Researcher: The surface this nanobody covers is a patch of helices and loops toward the C-terminal end of large ribosomal subunit protein uL18, from Candidatus Gottesmanbacteria.

The target sequence, possibly one domain of the protein: MFGKLTKRQLQSKRKKRVRARISGTKDRPRLSISKTNYALYAQLIDDTKHAVFCGFTVKGKNITAAKKLGDVIIKETLKRKIKSVVFDRSANRYHGVVKQIADTIRAGGIKL

The starting nanobody: EVQLVESGGGLVQAGGSLRLSCVASGIISSLEIMAWYRQPPGNERDWVATINIANTNPADSVKGRFTVSRDNAKNTLYLQMNSLEPEDTATYYCWDYLRSIWGQGTLVTVSS

This is the structural model for those sequences.
């Protein structure tokens, strides 16, 4: 007997919550931001193909690290001729570091 | 070494227009990411607009009123400011993102 909800059912419930707001494509990928205990991490994702174009990590979780992460994202998006991304703030909005990442990316000319 | 020089600032009445110029000197094959920032009296420097090879991106506070452009043959960045408001009063700075170089600034004063 499996549990109350299958993995597919749990994923469907989560997609119902976010489906209207966050989805990435090849030309406008989803930029997903994560924090670990010691680092900031980001991914550029094409949700139509369930594909991660690239991942980024920088050591530290302060404003300086946020600016560094923004810089590498800008370089990679310009290399790929990407003009805009879908910014996925997830559960990290409590900390100003996520805002700094977004601000840095905007200042590099990438639309969010 | 690259130097940035802003010009075109001055006194203008509310509702008026100004065009700022930023001339880059030195050996630059291209200006990849260039931005305008402004520093209102007694306040921190705020991002205004960015241009890169793919896109332009204005801050929400100036969207629809300010347009950034450039002339690569002249190594010149422009900021066309329309429908100016007293809160646009600031020293305007040109910024080369990749080289982290600021210009000296040009003062814009908007009177009521």
């Amino acid at each position: 007997m499996f549990g109350k909800l299958t993995k597919r059912q749990l994923q469907s419930k989560r997609k119902k919550r976010v489906r209207a707001r966050i989805s990435g494509t090849k030309d406008r990928p989803r930029l997903s931001i994560s924090k670990t205990n010691y680092a900031l991490y980001a991914q550029l994702i094409d949700d139509t193909k369930h594909a991660v174009f690239c991942g980024f990590t920088v050591k530290g979780k302060n404003i300086t690290a946020a600016k560094k992460l923004g810089d590498v994202i800008i370089k990679e998006t310009l290399k790929r001729k990407i003009k805009s991304v879908v910014f996925d703030r997830s559960a990290n909005r409590y900390h100003g570091v996520v805002k700094q990442i977004a601000d840095t990316i905007r200042a590099g000319g990438i639309k969010l | 070494e690259v130097q940035l020089v802003e010009s075109g600032g001055g006194l203008v009445q509310a509702g008026g227009s100004l065009r700022l110029s930023c001339v880059a000197s030195g050996i630059i094959s291209s200006l990849e990411i260039m931005a305008w920032y402004r520093q209102p009296p007694g306040n921190e420097r705020d991002w205004v607009a960015t241009i890169n090879i793919a896109n332009t991106n204005p801050a929400d506070s100036v969207k629809g009123r300010f347009t950034v452009s450039r002339d690569n043959a002249k190594n010149t960045l422009y900021l066309q400011m329309n429908s100016l408001e007293p809160e646009d009063t600031a020293t305007y700075y040109c910024w080369d993102y990749l080289r982290s170089i600021w210009g000296q600034g040009t003062l814009v004063t908007v009177s009521s």

Modeller: Numbering runs sequentially along each chain, with no antibody scheme. Every structure and binding outcome here is a prediction, unsupported by measured affinities. The starting design, our first baseline, has no dependable placement on the target.

Researcher: What does N57L, in CDR2, do?

Modeller: It is predicted to boost binding and becomes the baseline. The nanobody now settles into place, with Leu57 against the target's Arg106, Gly109, Ile110 and Lys111. Leucine plausibly suits the nonpolar parts of that patch, which include the long carbon stems of arginine and lysine.

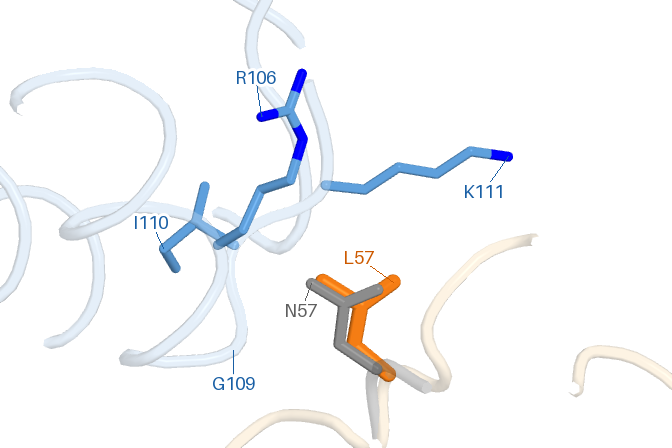
N57L beside the target's Arg106, Gly109, Ile110 and Lys111, with the old side chain gray, the new one orange and target residues blue. Dashes in these pictures mark polar contacts in a single prediction; the description keeps to bonds found in a majority of the models.

Researcher: And A54V, in the same loop?

Modeller: Predicted binding is stronger, so Val54 is carried forward. Alanine only grazes the target's Lys83, whereas valine rests against both Lys81 and Lys83. Its two extra methyl groups probably reach the lysines' carbon stems.

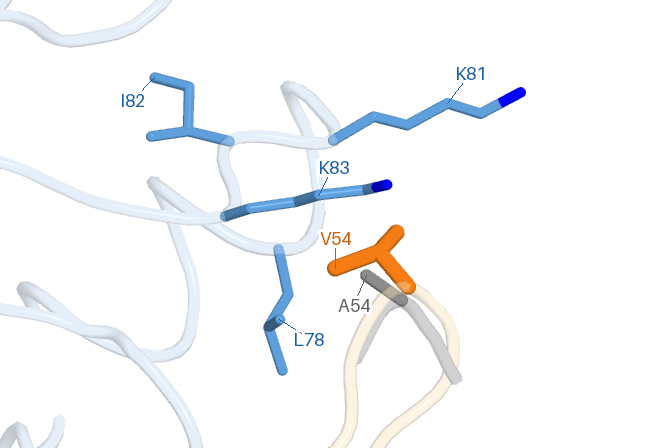
A54V with the target's Leu78, Lys81, Ile82 and Lys83.

Researcher: How about L57I/Y97F, spanning CDR2 and CDR3?

Modeller: That pair is predicted to bind far more weakly, with no reliable placement. Phenylalanine lacks the hydroxyl that lets Tyr97 hydrogen-bond to the target's Asp71, and isoleucine branches closer to the backbone than leucine, which could spoil the fit at 57. Either or both may be responsible.

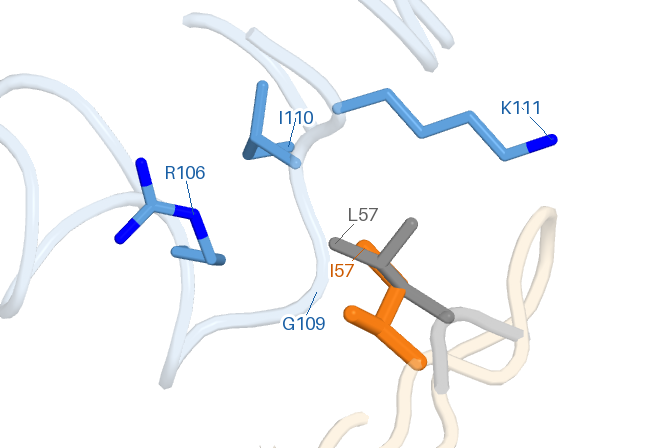
L57I with the target's Arg106, Gly109, Ile110 and Lys111.

Researcher: What happens with N52Y, in CDR2?

Modeller: Predicted binding drops sharply. The baseline's Asn52 lies against the target's Leu78 and hydrogen-bonds to the backbone of Gly108. With tyrosine, no clear binding arrangement emerges, perhaps because the ring cannot fit where the small amide does.

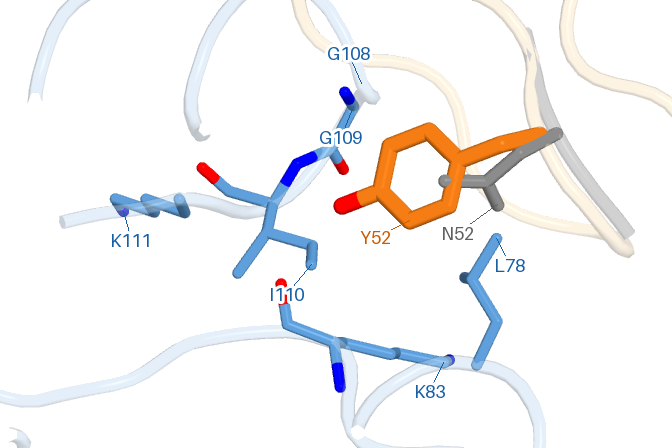
N52Y overlaid on the baseline's pose, near the target's Leu78, Gly108 and Gly109.

Researcher: Where does N55G/Y97R lead?

Modeller: To a design predicted to bind more tightly, which becomes the baseline. Arg97 replaces tyrosine's hydrogen bond to the target's Asp71 with a salt bridge. Gly55 gives up asparagine's contact with Lys83 and its hydrogen bond to the Gly109 backbone, while the binder's Ile53 gains contact with Leu78. Charge pairing is an attractive explanation, but glycine may also let the loop settle differently, and this round cannot separate them.

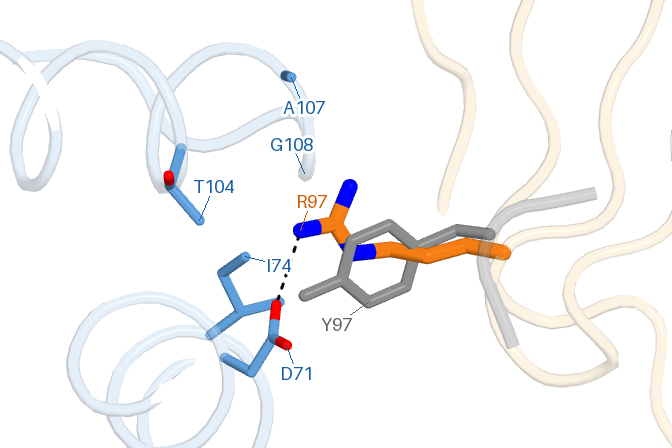
Y97R with the target's Asp71, Ile74, Thr104, Ala107 and Gly108.

Researcher: What does a large aromatic do in CDR2, with T56W?

Modeller: Predicted binding is about the same, and the baseline keeps Thr56. Neither side chain touches the target consistently, so the added surface seems to go unused.

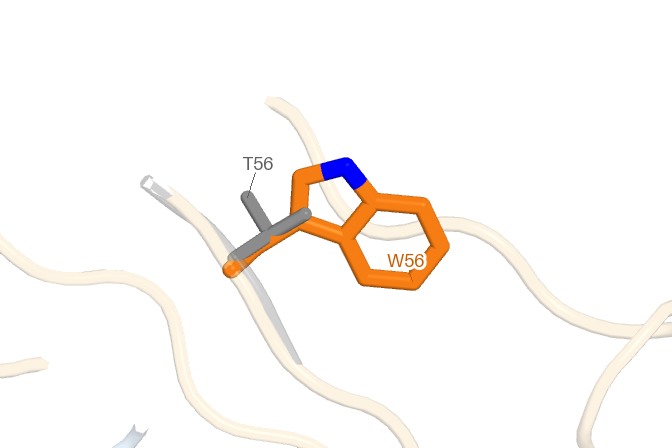
T56W, with no target residue near enough to be drawn.

Researcher: And T50S, at the start of CDR2?

Modeller: It is predicted to diminish binding. Serine keeps threonine's hydrogen bond to the backbone of the target's Ala107 but loses its snug contact with Ala107, Gly108 and Gly109. The binder's Ile53 also comes off Leu78. Threonine's methyl group appears to fill useful space.

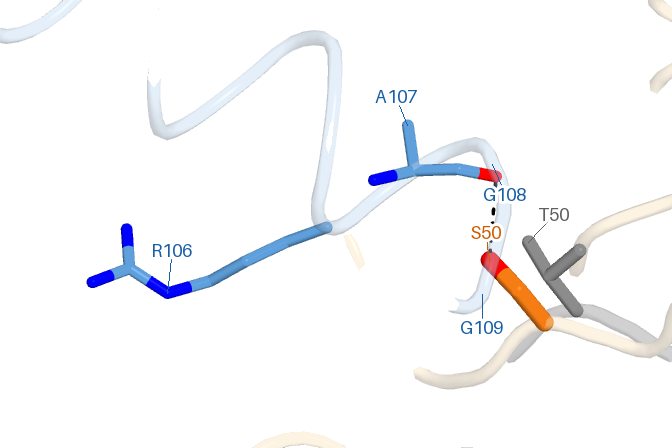
T50S with the target's Arg106, Ala107, Gly108 and Gly109.

Researcher: What about T56W/L57N, which restores the original residue at 57?

Modeller: Predicted binding is weaker. Asn57 hydrogen-bonds to the backbone of the target's Arg106 and Ile110 and still meets Gly109 and Lys111, which Trp56 just brushes. Since T56W alone changes little, the likelier cause is losing leucine's nonpolar contact with Arg106 and Ile110. New hydrogen bonds need not repay that, as they replace bonds to water.

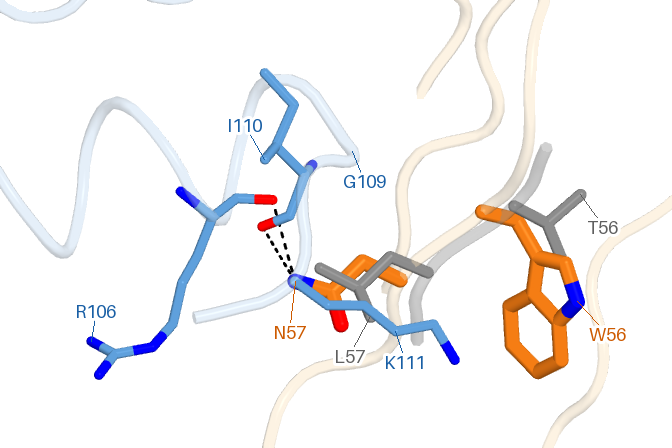
T56W/L57N with the target's Arg106, Gly109, Ile110 and Lys111.

Researcher: How does a negative charge fare there, with L57D?

Modeller: It is predicted to bind much more weakly, and the nanobody has no trustworthy position. Although the target's Arg106 and Lys111 are positive, aspartate would presumably sit by their stems and the backbone, where its charge is costly to bury.

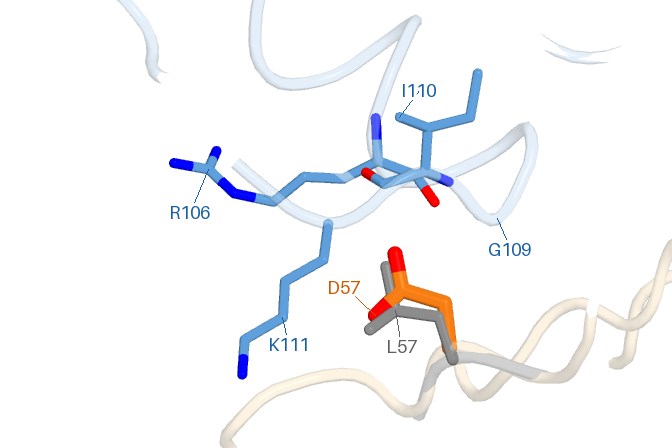
L57D overlaid on the baseline's pose, near the target's Arg106, Gly109, Ile110 and Lys111.

Researcher: What comes of T50L/L57S?

Modeller: Predicted binding is far weaker, without a settled pose. Leu50 is bulkier than threonine and has no hydroxyl for the backbone of the target's Ala107, while Ser57 offers little of leucine's nonpolar surface. The loss cannot be assigned to just one.

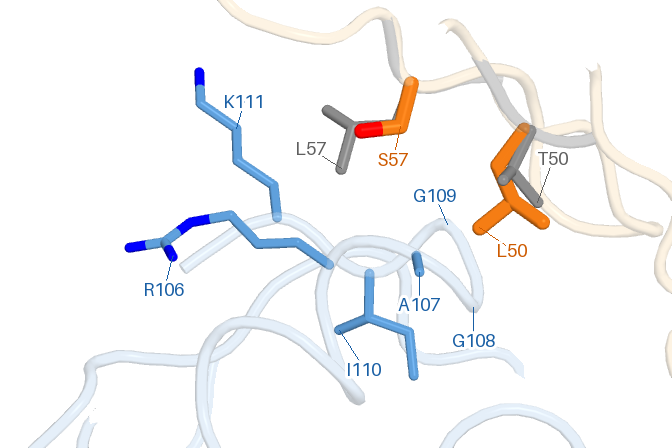
T50L/L57S overlaid on the baseline's pose, along the target's Arg106 to Lys111.

Researcher: What does I53T do in CDR2?

Modeller: It leaves predicted binding essentially unchanged, and Ile53 stays. Isoleucine sits against the target's Leu78, which threonine only skims, so that contact seems to contribute little by itself.

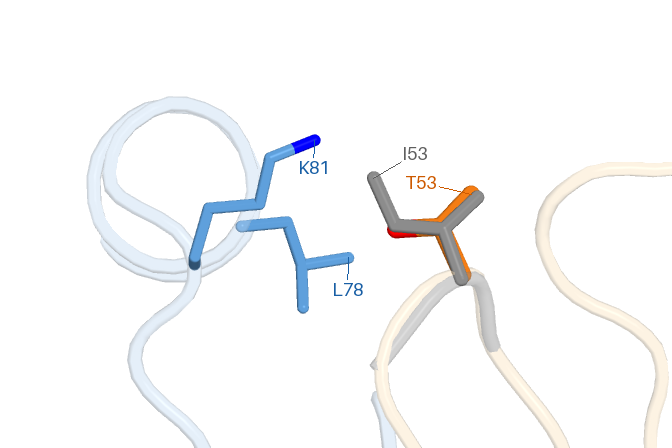
I53T with the target's Leu78 and Lys81.

Researcher: And a long, flexible side chain, with T50M?

Modeller: It is predicted to diminish binding greatly, leaving no reliable pose. Methionine cannot reproduce threonine's hydrogen bond to the target's Ala107 and probably crowds the backbone around Gly108. Together with the serine and leucine variants, this suggests a tight spot that fits threonine closely.

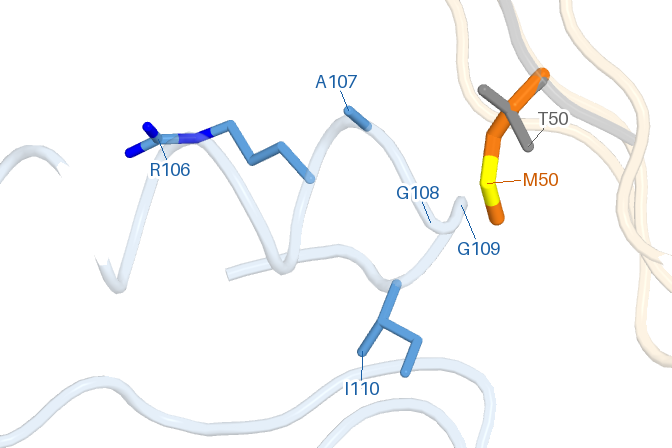
T50M overlaid on the baseline's pose, along the target's Arg106 to Ile110.

Researcher: Back in CDR3, what about R97L?

Modeller: The variant is predicted to bind more weakly. The salt bridge to the target's Asp71 disappears, and leucine makes only glancing contact with Ile74 and Gly108. This supports a role for arginine's reach and charge, though it doesn't apportion the earlier gain from N55G/Y97R.

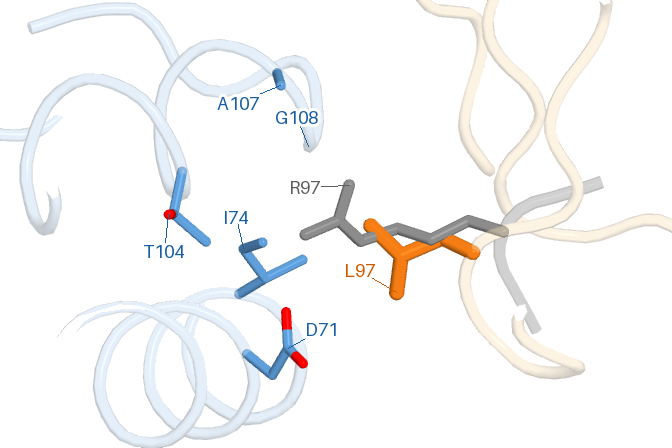
R97L with the target's Asp71, Ile74, Thr104, Ala107 and Gly108.

Researcher: How does the smaller polar residue in N52S compare?

Modeller: Predicted binding is much weaker. In this baseline, Asn52 hydrogen-bonds to the backbone of both Gly108 and Gly109 on the target. Serine still touches Leu78 but makes neither bond, and the binder's Ile53 loses Leu78. Serine is probably too short to stand in for the amide.

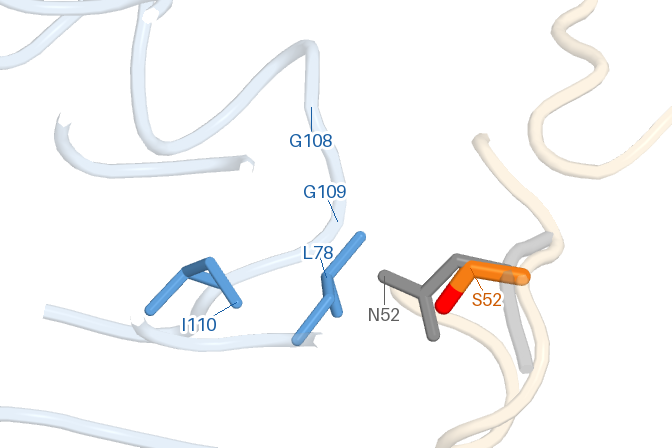
N52S with the target's Leu78, Gly108, Gly109 and Ile110.

Researcher: What is the effect of V54K?

Modeller: A large fall in predicted binding, with no dependable placement. Valine lies against the target's Lys81 and Lys83, so lysine would bring a positive charge beside two others. Repulsion is a reasonable inference, and the extra length may matter too.

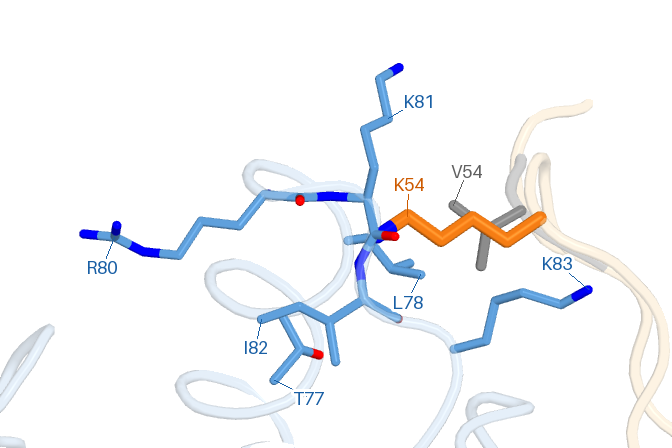
V54K overlaid on the baseline's pose, near the target's Leu78, Arg80, Lys81 and Lys83.

Researcher: And L57R?

Modeller: That design is predicted to bind far more weakly. Arg57 still reaches the target's Gly109, Ile110 and Lys111 but loses Arg106, and the binder's Asn52 loses its hydrogen bond to Gly109. A long cation in this positive neighborhood may unsettle the whole loop.

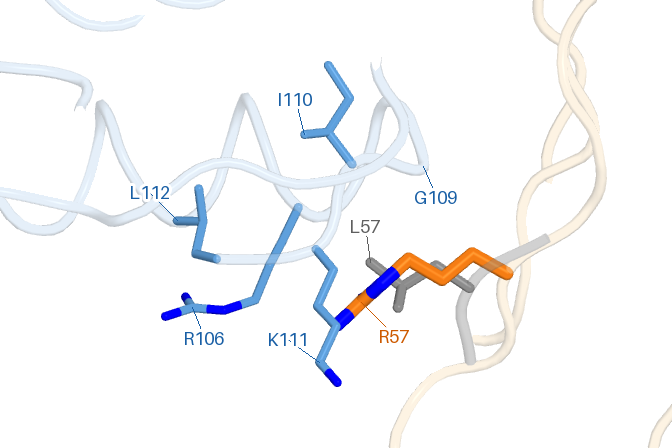
L57R with the target's Arg106, Gly109, Ile110, Lys111 and Leu112.

Researcher: What does N52K give?

Modeller: Much weaker predicted binding, and a shifted pose. Lys52 touches the target's Gly109 but loses Leu78 and both backbone hydrogen bonds. The binder's Ile33 moves from Leu78 to Gly109, and its Thr50 comes away from Gly108 and Gly109. Its Glu44 gains a hydrogen bond to the target's Thr64 and a salt bridge with Lys67, which apparently fail to compensate.

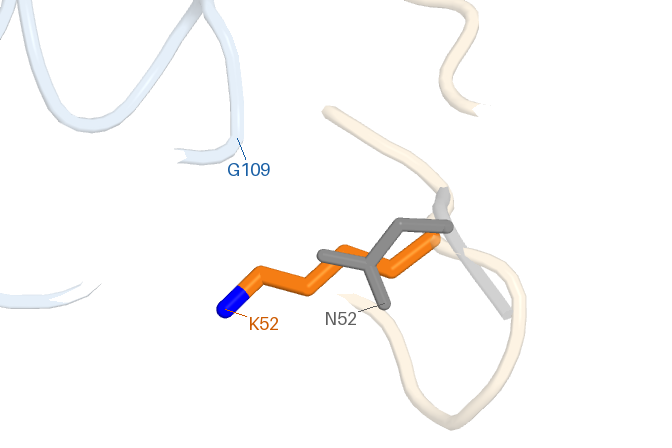
N52K beside the target's Gly109, with the old binder overlaid on the new pose.

Researcher: How does N52Y behave now that the baseline carries Gly55 and Arg97?

Modeller: Again it is predicted to diminish binding severely, with no convincing pose. Tyrosine, serine and lysine all fall short, suggesting that the backbone at the target's Gly108 and Gly109 needs asparagine's particular length and bonding geometry.

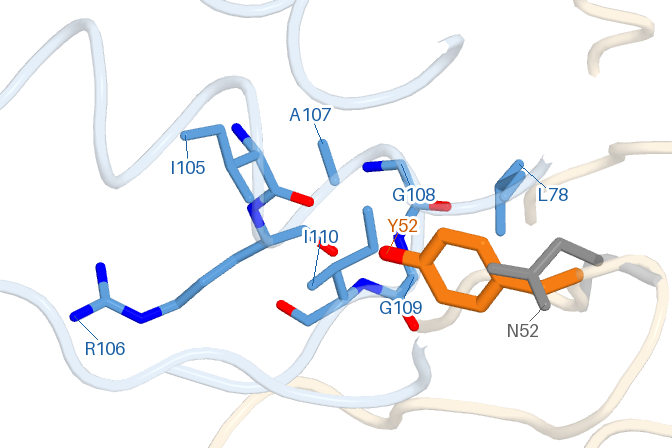
N52Y overlaid on the baseline's pose, near the target's Leu78 and Ile105 to Ile110.

Researcher: What about S29A/T56W, spanning CDR1 and CDR2?

Modeller: Predicted binding holds roughly level, so the baseline stands. Neither binder position keeps up contact with the target, before or after substitution.

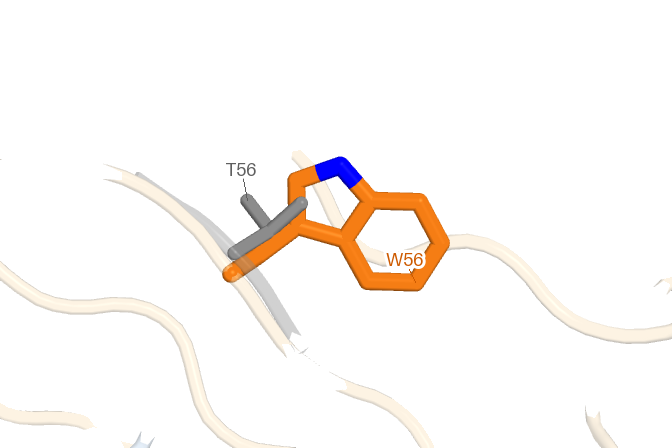
T56W, with no target residue within drawing range.

Researcher: Which design comes out best overall?

Modeller: The one carrying A54V/N55G/N57L/Y97R. It is predicted to bind far more tightly than the start, although confidence in its interface is only moderate.

Its sequence: EVQLVESGGGLVQAGGSLRLSCVASGIISSLEIMAWYRQPPGNERDWVATINIVGTLPADSVKGRFTVSRDNAKNTLYLQMNSLEPEDTATYYCWDRLRSIWGQGTLVTVSS

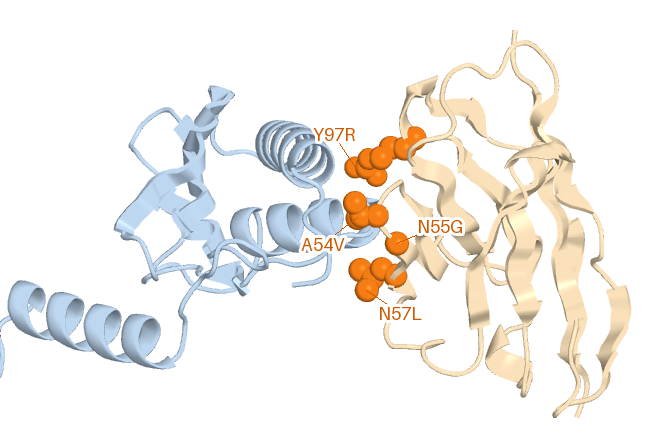
The whole final complex, with the target pale blue, the binder pale orange and side chains that differ from the start as orange spheres.

Researcher: So what does this target want from a binder?

Modeller: The predictions favor a close fit to the target's stretch from Arg106 to Lys111, where two glycines leave the backbone accessible. CDR2 supplies most of it. Thr50 and Asn52 provide compact polar side chains that hydrogen-bond to that backbone, and Leu57 provides a nonpolar cover. A small hydrophobic Val54 suits Lys81 and Lys83, and a long, positive Arg97 pairs with Asp71.

The binder's Ile33 also rests on Leu78 and Gly108, and its framework Trp47 on Arg106 and Ala107, while its Lys63 sits near the like-charged Lys111; none of those three is varied here. Substitutions at binder positions 29, 53 and 56 make little predicted difference. The predictions argue against shrinking or enlarging the side chains at 50 and 52, swapping Arg97 for leucine, adding positive charge at 54, or placing a polar or charged residue at 57, even a negative one beside this positive patch.